Researcher: The target is a sterol binding protein from Thermoplasmata, possibly a single domain of it.

Target sequence: MTMEEQLRGLIDKFNKKMAEDEKMRDEVKHLTKTVNIDLDTEKYSFKLENAEIFDFSCTALNEADVVITSTPENLQKLLDKELRPMRAYLTKKITIKGKIQDLMFLKKFF

Starting minibinder sequence: SRERWKRLIRRGFPLVMSMLEEARKARAPLSQVEAIEDAFAELVDEAKEAGMDSSELKRKFDAAVRKIKEAQ

This is the structural model for those sequences.
Amino acid sequence: MTMEEQLRGLIDKFNKKMAEDEKMRDEVKHLTKTVNIDLDTEKYSFKLENAEIFDFSCTALNEADVVITSTPENLQKLLDKELRPMRAYLTKKITIKGKIQDLMFLKKFF
Amino acid sequence: SRERWKRLIRRGFPLVMSMLEEARKARAPLSQVEAIEDAFAELVDEAKEAGMDSSELKRKFDAAVRKIKEAQ
Repeated sequence: MTMEEQLRGLIDKFNKKMAEDEKMRDEVKHLTKTVNIDLDTEKYSFKLENAEIFDFSCTALNEADVVITSTPENLQKLLDKELRPMRAYLTKKITIKGKIQDLMFLKKFF
Repeated sequence: SRERWKRLIRRGFPLVMSMLEEARKARAPLSQVEAIEDAFAELVDEAKEAGMDSSELKRKFDAAVRKIKEAQ
């Protein structure tokens, strides 16, 4: 499964969860964010508004509120639970540019 | 190296404490505080696996979280 397919799957899962769970939707609906995922050779972007993710693209936005930088291999290990988030962050296998309020969204998305 | 890893873990504790302070100042919802607690818990696990004592830092973190939850 390609990284694009996996990211589209995570988006579908997130949007389904938001549609089905009013409490979770209420926790996220105040966020309006643009997101870049930069994996060196692969770039992705999407938008979050009103607890919905939309406008997924296989390109990066010129500027984004949240920027996740990694490699396909390291992001795959995170998704497969082979790499712990804090270990990935401390060893710089994943870097995240954003605000503290974005942490809750990122936890729900990944 | 094990010693380099221990130094990275030590740097992680003030990072997570800073995230909690920012959440306190922003009056963040409890779900955001819980995400920070999860990050701290992972860091405590990593420290334990590396043979480091984090008990004092954990007491400080837990006290700060309790104050936030009491203030709502």

Modeller: Every structure and binding outcome here is a computational prediction, and none has been measured.

Researcher: What does Q32I do, in the binder's second helix?

Modeller: It is predicted to be neutral. The binder's Gln32 rests against the target's Gln101, and isoleucine keeps that contact while reaching Leu103 and Met104. Other contacts slip, including binder Ala35 with target Leu103, which may offset the new packing. The starting design remains the incumbent, the best so far.

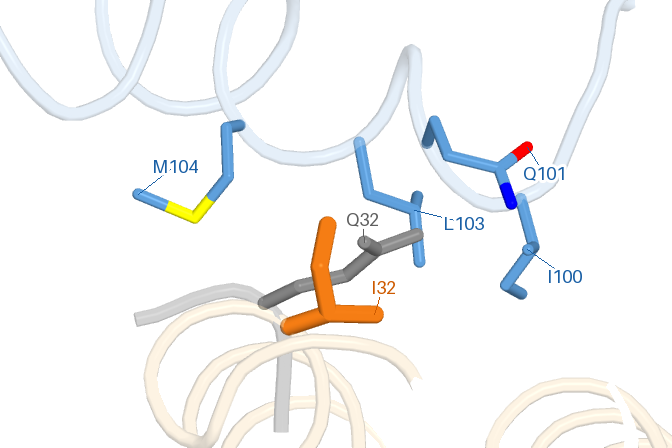
Q32I beside target Ile100, Gln101, Leu103 and Met104, with the old side chain gray, the new one orange and target residues blue. In every panel, a dashed line is a polar contact in that particular model; the text counts only contacts that most of the models share.

Researcher: What about L8Q, G12P, M19I and S31G together?

Modeller: A large loss is predicted. In the incumbent, binder Leu8, Met19 and Ser31 meet target Leu90, Ile100 and Glu27 respectively, while Gly12 grazes Leu90. The mutant has no reliable bound arrangement. Proline at 12 could disrupt the first helix, and glycine at 31 loosen the second, but neither is tested alone.

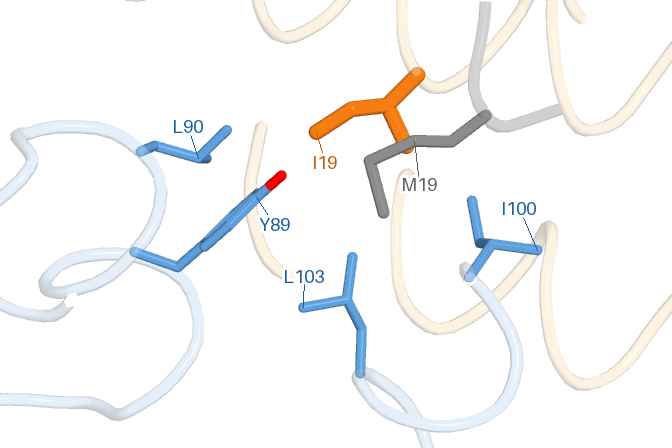
M19I with target Tyr89, Leu90, Ile100 and Leu103.

Researcher: How does the combination L8A, E34Y, E42D and E46I fare?

Modeller: It is expected to be a much weaker binder. The binder's Glu42 lies against target Arg84, Pro85 and Met86, and hydrogen-bonds to the backbone of Met86 and Arg87. The shorter aspartate pairs with Arg84 but loses those hydrogen bonds, a plausible cause. Meanwhile binder Ile46 trades salt bridges for packing against target Met86 and Arg87, Ala8 only brushes Leu90, and Tyr34 finds no lasting partner.

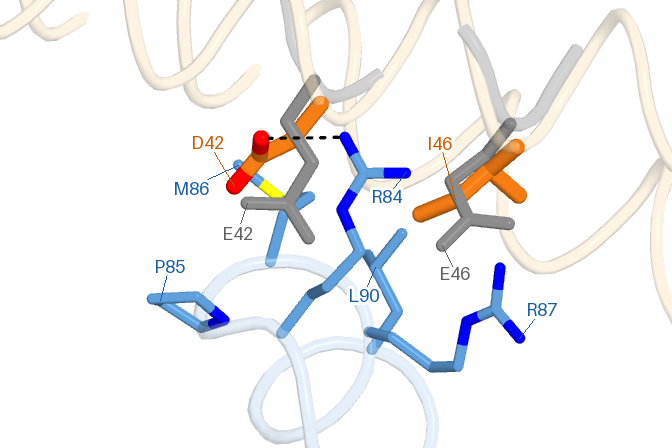
E42D and E46I with target Arg84, Pro85, Met86, Arg87 and Leu90.

Researcher: And Q32M alone?

Modeller: Methionine is predicted to be tolerated, with no clear gain. It retains the target's Gln101 and adds Ile100 and Met104, while binder Ser31 moves from target Glu27 to Met104. The contacts don't explain why the extra hydrophobic packing brings so little.

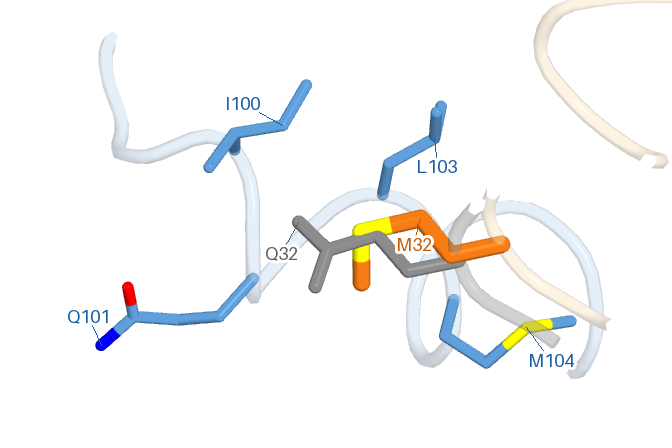
Q32M among target Ile100, Gln101, Leu103 and Met104.

Researcher: Suppose the mutant carries L8K, I9F, Q32N and E46F.

Modeller: That set is predicted to weaken binding greatly. The binder settles differently, and its Trp5 leaves target Arg87, Leu90 and Thr91. Binder Lys8 only skims Leu90 and Thr91, Phe9 engages nothing consistently, and Asn32 exchanges Gln101 for Met104. Phe46 lies against target Arg87 and Leu90 in place of the glutamate's salt bridges. Dislodging the tryptophan may be costly, though no single mutation can be blamed.

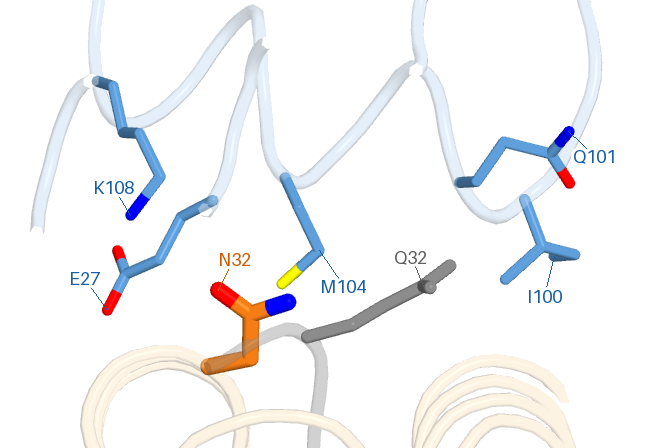
Q32N with target Glu27, Ile100, Gln101, Met104 and Lys108.

Researcher: What happens with M19K, E22Q, E34G and E49M?

Modeller: Their net effect is predicted to be neutral. Binder Lys19 gives up target Ile100 but pairs with Asp102 and leans on Leu103. Binder Gln22 and Gly34 lose contacts that were already faint. Met49 cannot keep the salt bridge to target Arg84, but binder Glu42 and Asp45 now form their own, so neighbouring acids seem able to compensate.

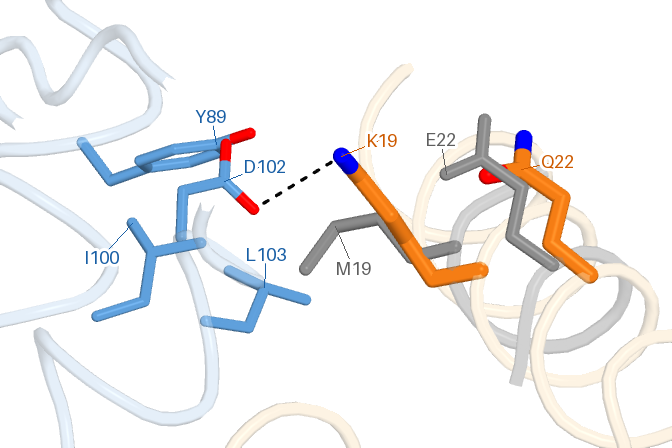
M19K and E22Q near target Tyr89, Ile100, Asp102 and Leu103.

Researcher: What does E42F do by itself?

Modeller: It is predicted to be severely damaging, and no dependable complex emerges. Phenylalanine cannot accept the hydrogen bonds that glutamate takes from the backbone of target Met86 and Arg87. Backbone NH groups near the start of a helix lack partners within it, so a carboxylate probably serves as a cap here.

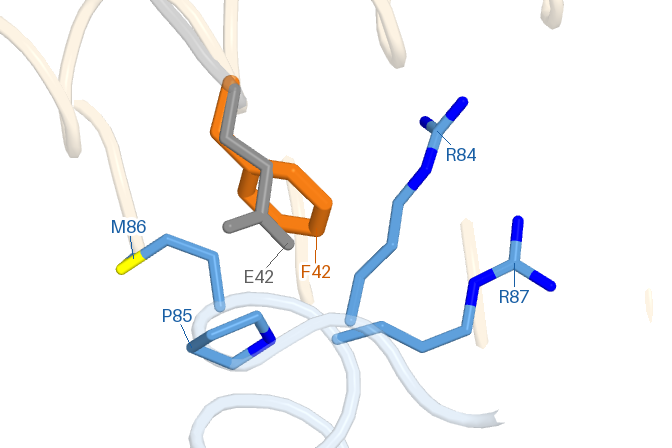
E42F, laid onto the earlier design's pose, with target Arg84, Pro85, Met86 and Arg87.

Researcher: How about L8F, L15I, E22D and E42Y?

Modeller: The prediction is a large loss, with the binder's placement left uncertain. The mutations alter the first helix where Leu8 meets target Leu90, Leu15 meets Tyr89, and Glu22 grazes Ile100. Tyrosine also replaces the carboxylate at binder position 42 with a ring. Given E42F, that could suffice, although the other mutations may contribute.

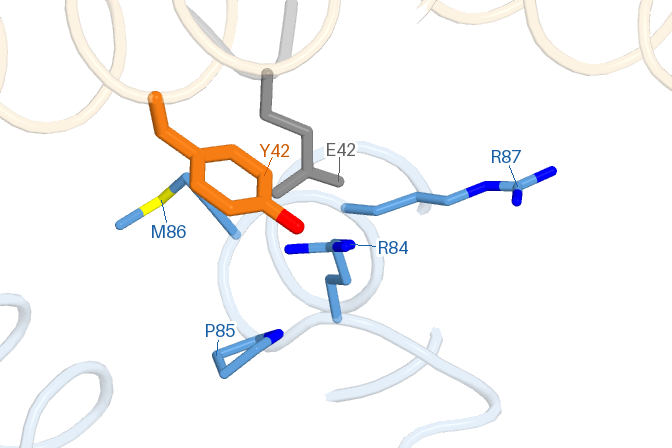
E42Y with target Arg84, Pro85, Met86 and Arg87.

Researcher: What is the effect of M19L?

Modeller: Leucine is predicted to be tolerated, leaving the incumbent in place. It preserves methionine's contact with target Ile100 and adds Leu103. Either hydrophobic side chain appears adequate for this patch.

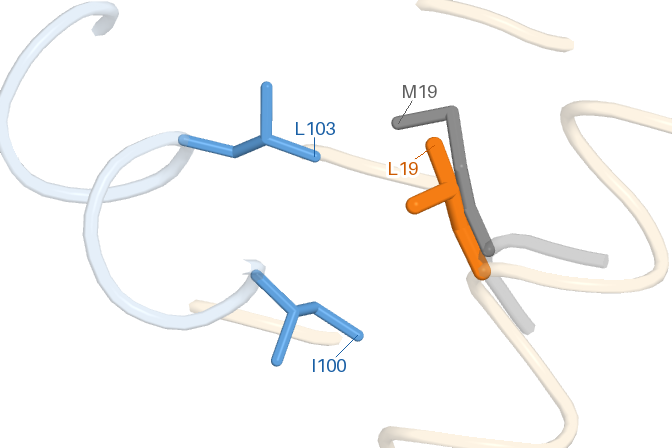
M19L next to target Ile100 and Leu103.

Researcher: And S31W, D38N, L43A and D45M in one mutant?

Modeller: Together they are predicted to be strongly deleterious, and no trustworthy docking remains. Tryptophan adds bulk where binder Ser31 met target Glu27, and asparagine removes the charge that paired Asp38 with target Lys107. Binder Leu43 and Asp45 had only slight contact with target Leu90 and Arg84, though shrinking the leucine might loosen the binder's core. These effects cannot be separated.

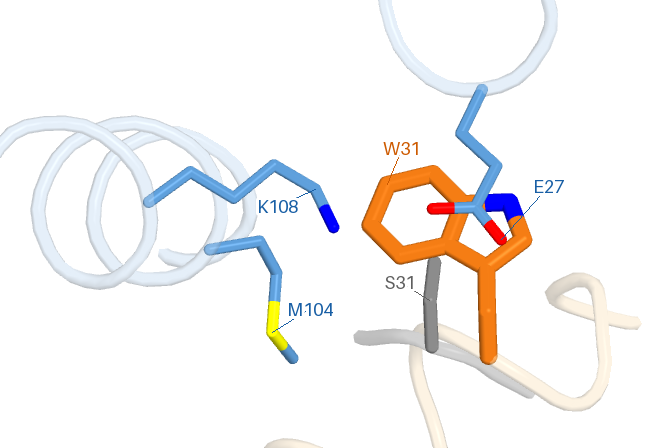
S31W with target Glu27, Met104 and Lys108.

Researcher: What does S31Y give?

Modeller: It is predicted to be neutral. Where serine touched target Glu27, the ring also reaches Met24, Val28 and Phe105. Binder Glu34 gains a salt bridge to target Lys108 and Ala39 meets Met104, while Ala35 loses Leu103. There seems to be room for a ring, but the wider contact earns no clear reward.

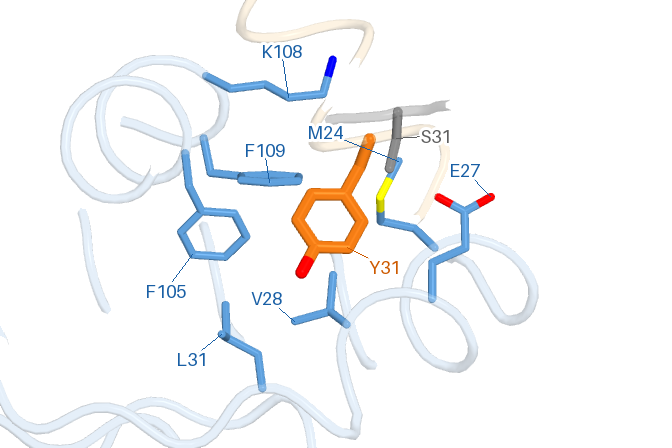
S31Y with target Met24, Glu27, Val28, Phe105 and neighbouring residues.

Researcher: How does Q32L compare?

Modeller: It is predicted to strengthen binding, and becomes the incumbent. Leucine leaves the target's polar Gln101 for the hydrophobic Ile100, Leu103 and Met104. Binder Pro29 also reaches Met104, though Ala35 loses Leu103. Isoleucine and methionine each covered only part of that patch and brought no predicted gain, so shape probably matters as well as hydrophobicity.

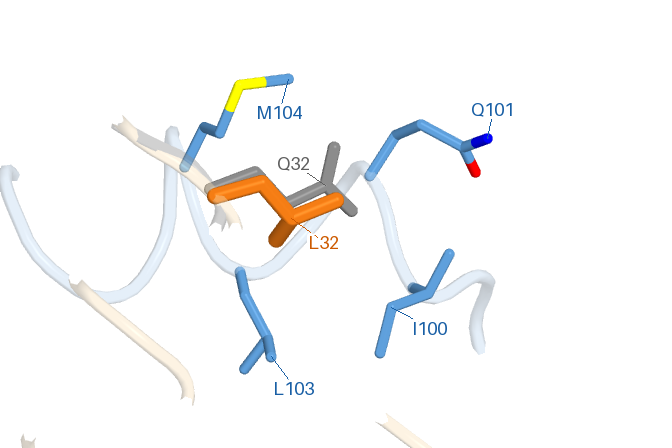
Q32L among target Ile100, Gln101, Leu103 and Met104.

Researcher: On that background, what do W5Q, S31R, L32D and E46Q do?

Modeller: This mutant is expected to be a far weaker binder. Gln5 loses the tryptophan's hold on target Arg87, Leu90 and Thr91, and Arg31 has no stable partner. Binder Asp32 keeps Met104 and pairs with target Lys107 and Lys108, while Gln46 swaps its salt bridges for Leu90. The binder repositions, pulling its Leu15 and Met19 off the target and bringing its Arg4 near the like-charged target Lys92. The new ion pairs apparently cannot make up for all this.

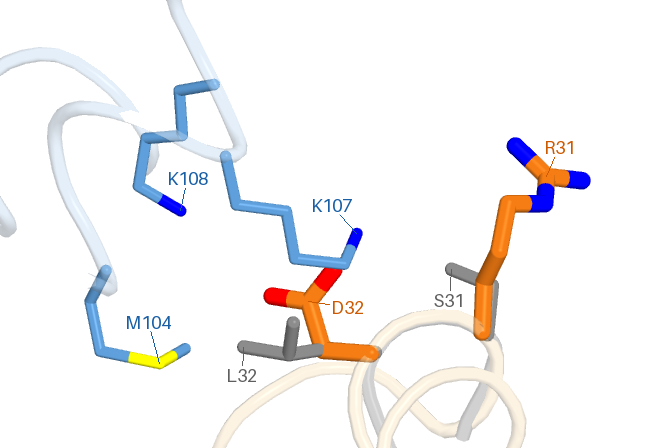
L32D and S31R, with the old binder laid onto the new pose, near target Met104, Lys107 and Lys108.

Researcher: What about L8F, S31V, L32R and E42M?

Modeller: They are predicted to be highly damaging, with no convincing bound structure. Binder positions 8 and 31, which faced target Leu90, Thr91 and Glu27, both grow bulkier. Arginine puts a charge where Leu32 met a hydrophobic patch, and methionine cannot reproduce Glu42's hydrogen bonds to the target backbone. Either of those last changes could be important.

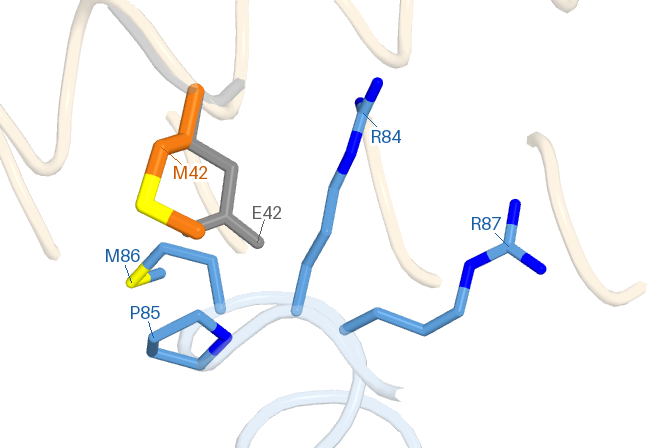
E42M, laid onto the earlier design's pose, with target Arg84, Pro85, Met86 and Arg87.

Researcher: And L8Q, S31A, D38E and E46L?

Modeller: This combination is predicted to be advantageous, so it takes over as incumbent, with Leu32 retained. Binder Leu46 gives up salt bridges to target Arg84 and Arg87 and lies against Met86 and Arg87, while binder Glu49 switches from Arg84 to Arg87. Ala31 moves from target Glu27 to Phe105, Glu38 pairs with Lys108 instead of Lys107, and Gln8 keeps only a light touch on Leu90. Better nonpolar packing may be responsible, but the credit belongs to the set.

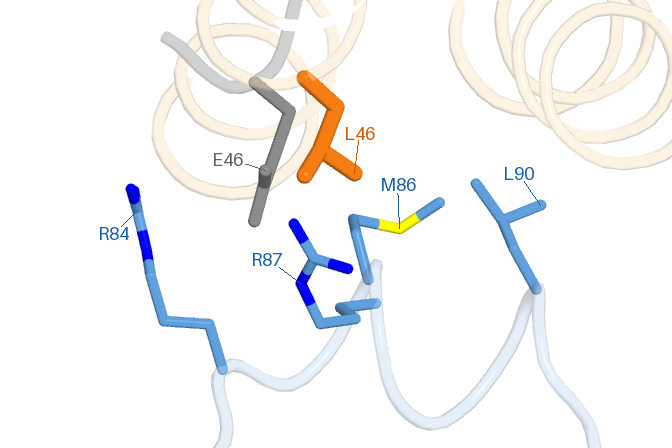
E46L with target Arg84, Met86, Arg87 and Leu90.

Researcher: What does A28V do, in the loop between the binder's helices?

Modeller: It is predicted to weaken binding, so alanine stays. Ala28 makes no persistent contact with the target, and valine merely grazes Ile100 and Gln101. Those contacts don't account for the result, though a branched side chain might strain the loop.

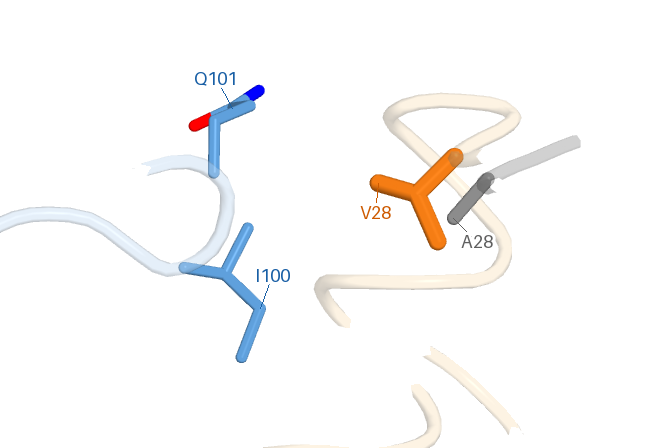
A28V near target Ile100 and Gln101.

Researcher: How do K25E, A31S, A41D and L46E fare?

Modeller: A large loss is predicted. Binder Glu46 regains its salt bridges to target Arg84 and Arg87 but leaves Met86, and Ser31 trades Phe105 for Glu27 and Met104. Binder Glu49 returns to Arg84, and Asp45 loses its pairing there. This fits a preference for nonpolar residues at 31 and 46. However, positions 25 and 41, which stay clear of the target, could affect the binder's own helices.

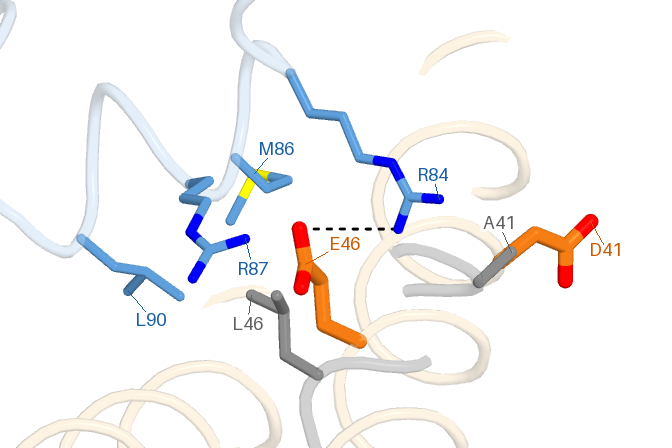
L46E and A41D with target Arg84, Met86, Arg87 and Leu90.

Researcher: What about E38P?

Modeller: Despite its place in a helix, proline is predicted to be tolerated. The salt bridge to target Lys108 disappears, leaving a slight touch on Lys107. Binder Glu34 gains a backbone hydrogen bond with Lys107, Ala31 reaches target Met104, and Met19 slides from Ile100 to Leu103. That salt bridge therefore looks dispensable, but without a gain the incumbent keeps Glu38.

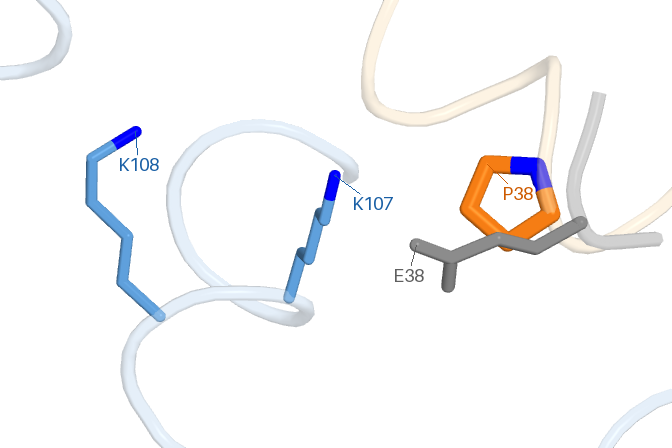
E38P beside target Lys107 and Lys108.

Researcher: Which design is best overall?

Modeller: The one carrying L8Q, S31A, Q32L, D38E and E46L. It is expected to be a much stronger binder than the start, and its interface is predicted with confidence.

Final sequence: SRERWKRQIRRGFPLVMSMLEEARKARAPLALVEAIEEAFAELVDLAKEAGMDSSELKRKFDAAVRKIKEAQ

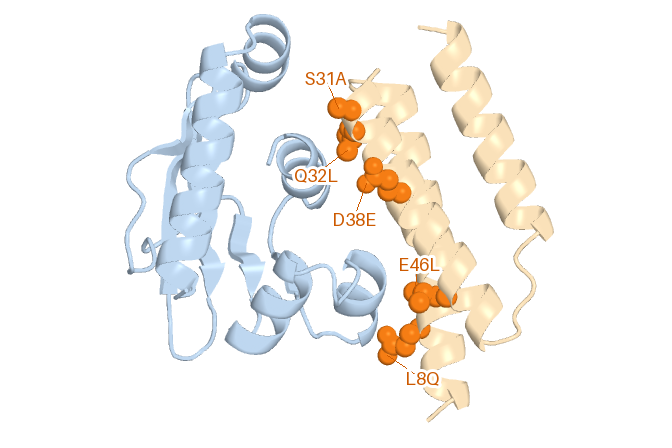
The whole final complex, with the target pale blue, the binder pale orange and the side chains that differ from the start as orange spheres.

Researcher: What does this target want from a binder?

Modeller: The predictions favor glutamate at binder position 42, hydrogen-bonded to the backbone of target Met86 and Arg87. Every mutant replacing it suffers a large predicted loss, although only phenylalanine is tested alone. Around it they favor nonpolar packing, with binder Ala39, Leu43 and Leu46 against target Met86, and acids at 45 and 49 paired with Arg84 and Arg87. On the first helix, the favored design keeps Trp5 against target Arg87, Leu90 and Thr91, and Leu15 against Tyr89.

At the other end, they favor leucine at binder position 32. In the final complex it meets target Gln101 and Phe105, with binder Pro29 and Ala31 also against Phe105, and Met19 against Ile100 and Met104. Positions 19, 31 and 38 accept some variety.

They argue against removing Glu42, placing valine at 28 and, less certainly, replacing Trp5 or putting a charge at 32. Extra contacts or salt bridges alone are no assurance of a predicted gain.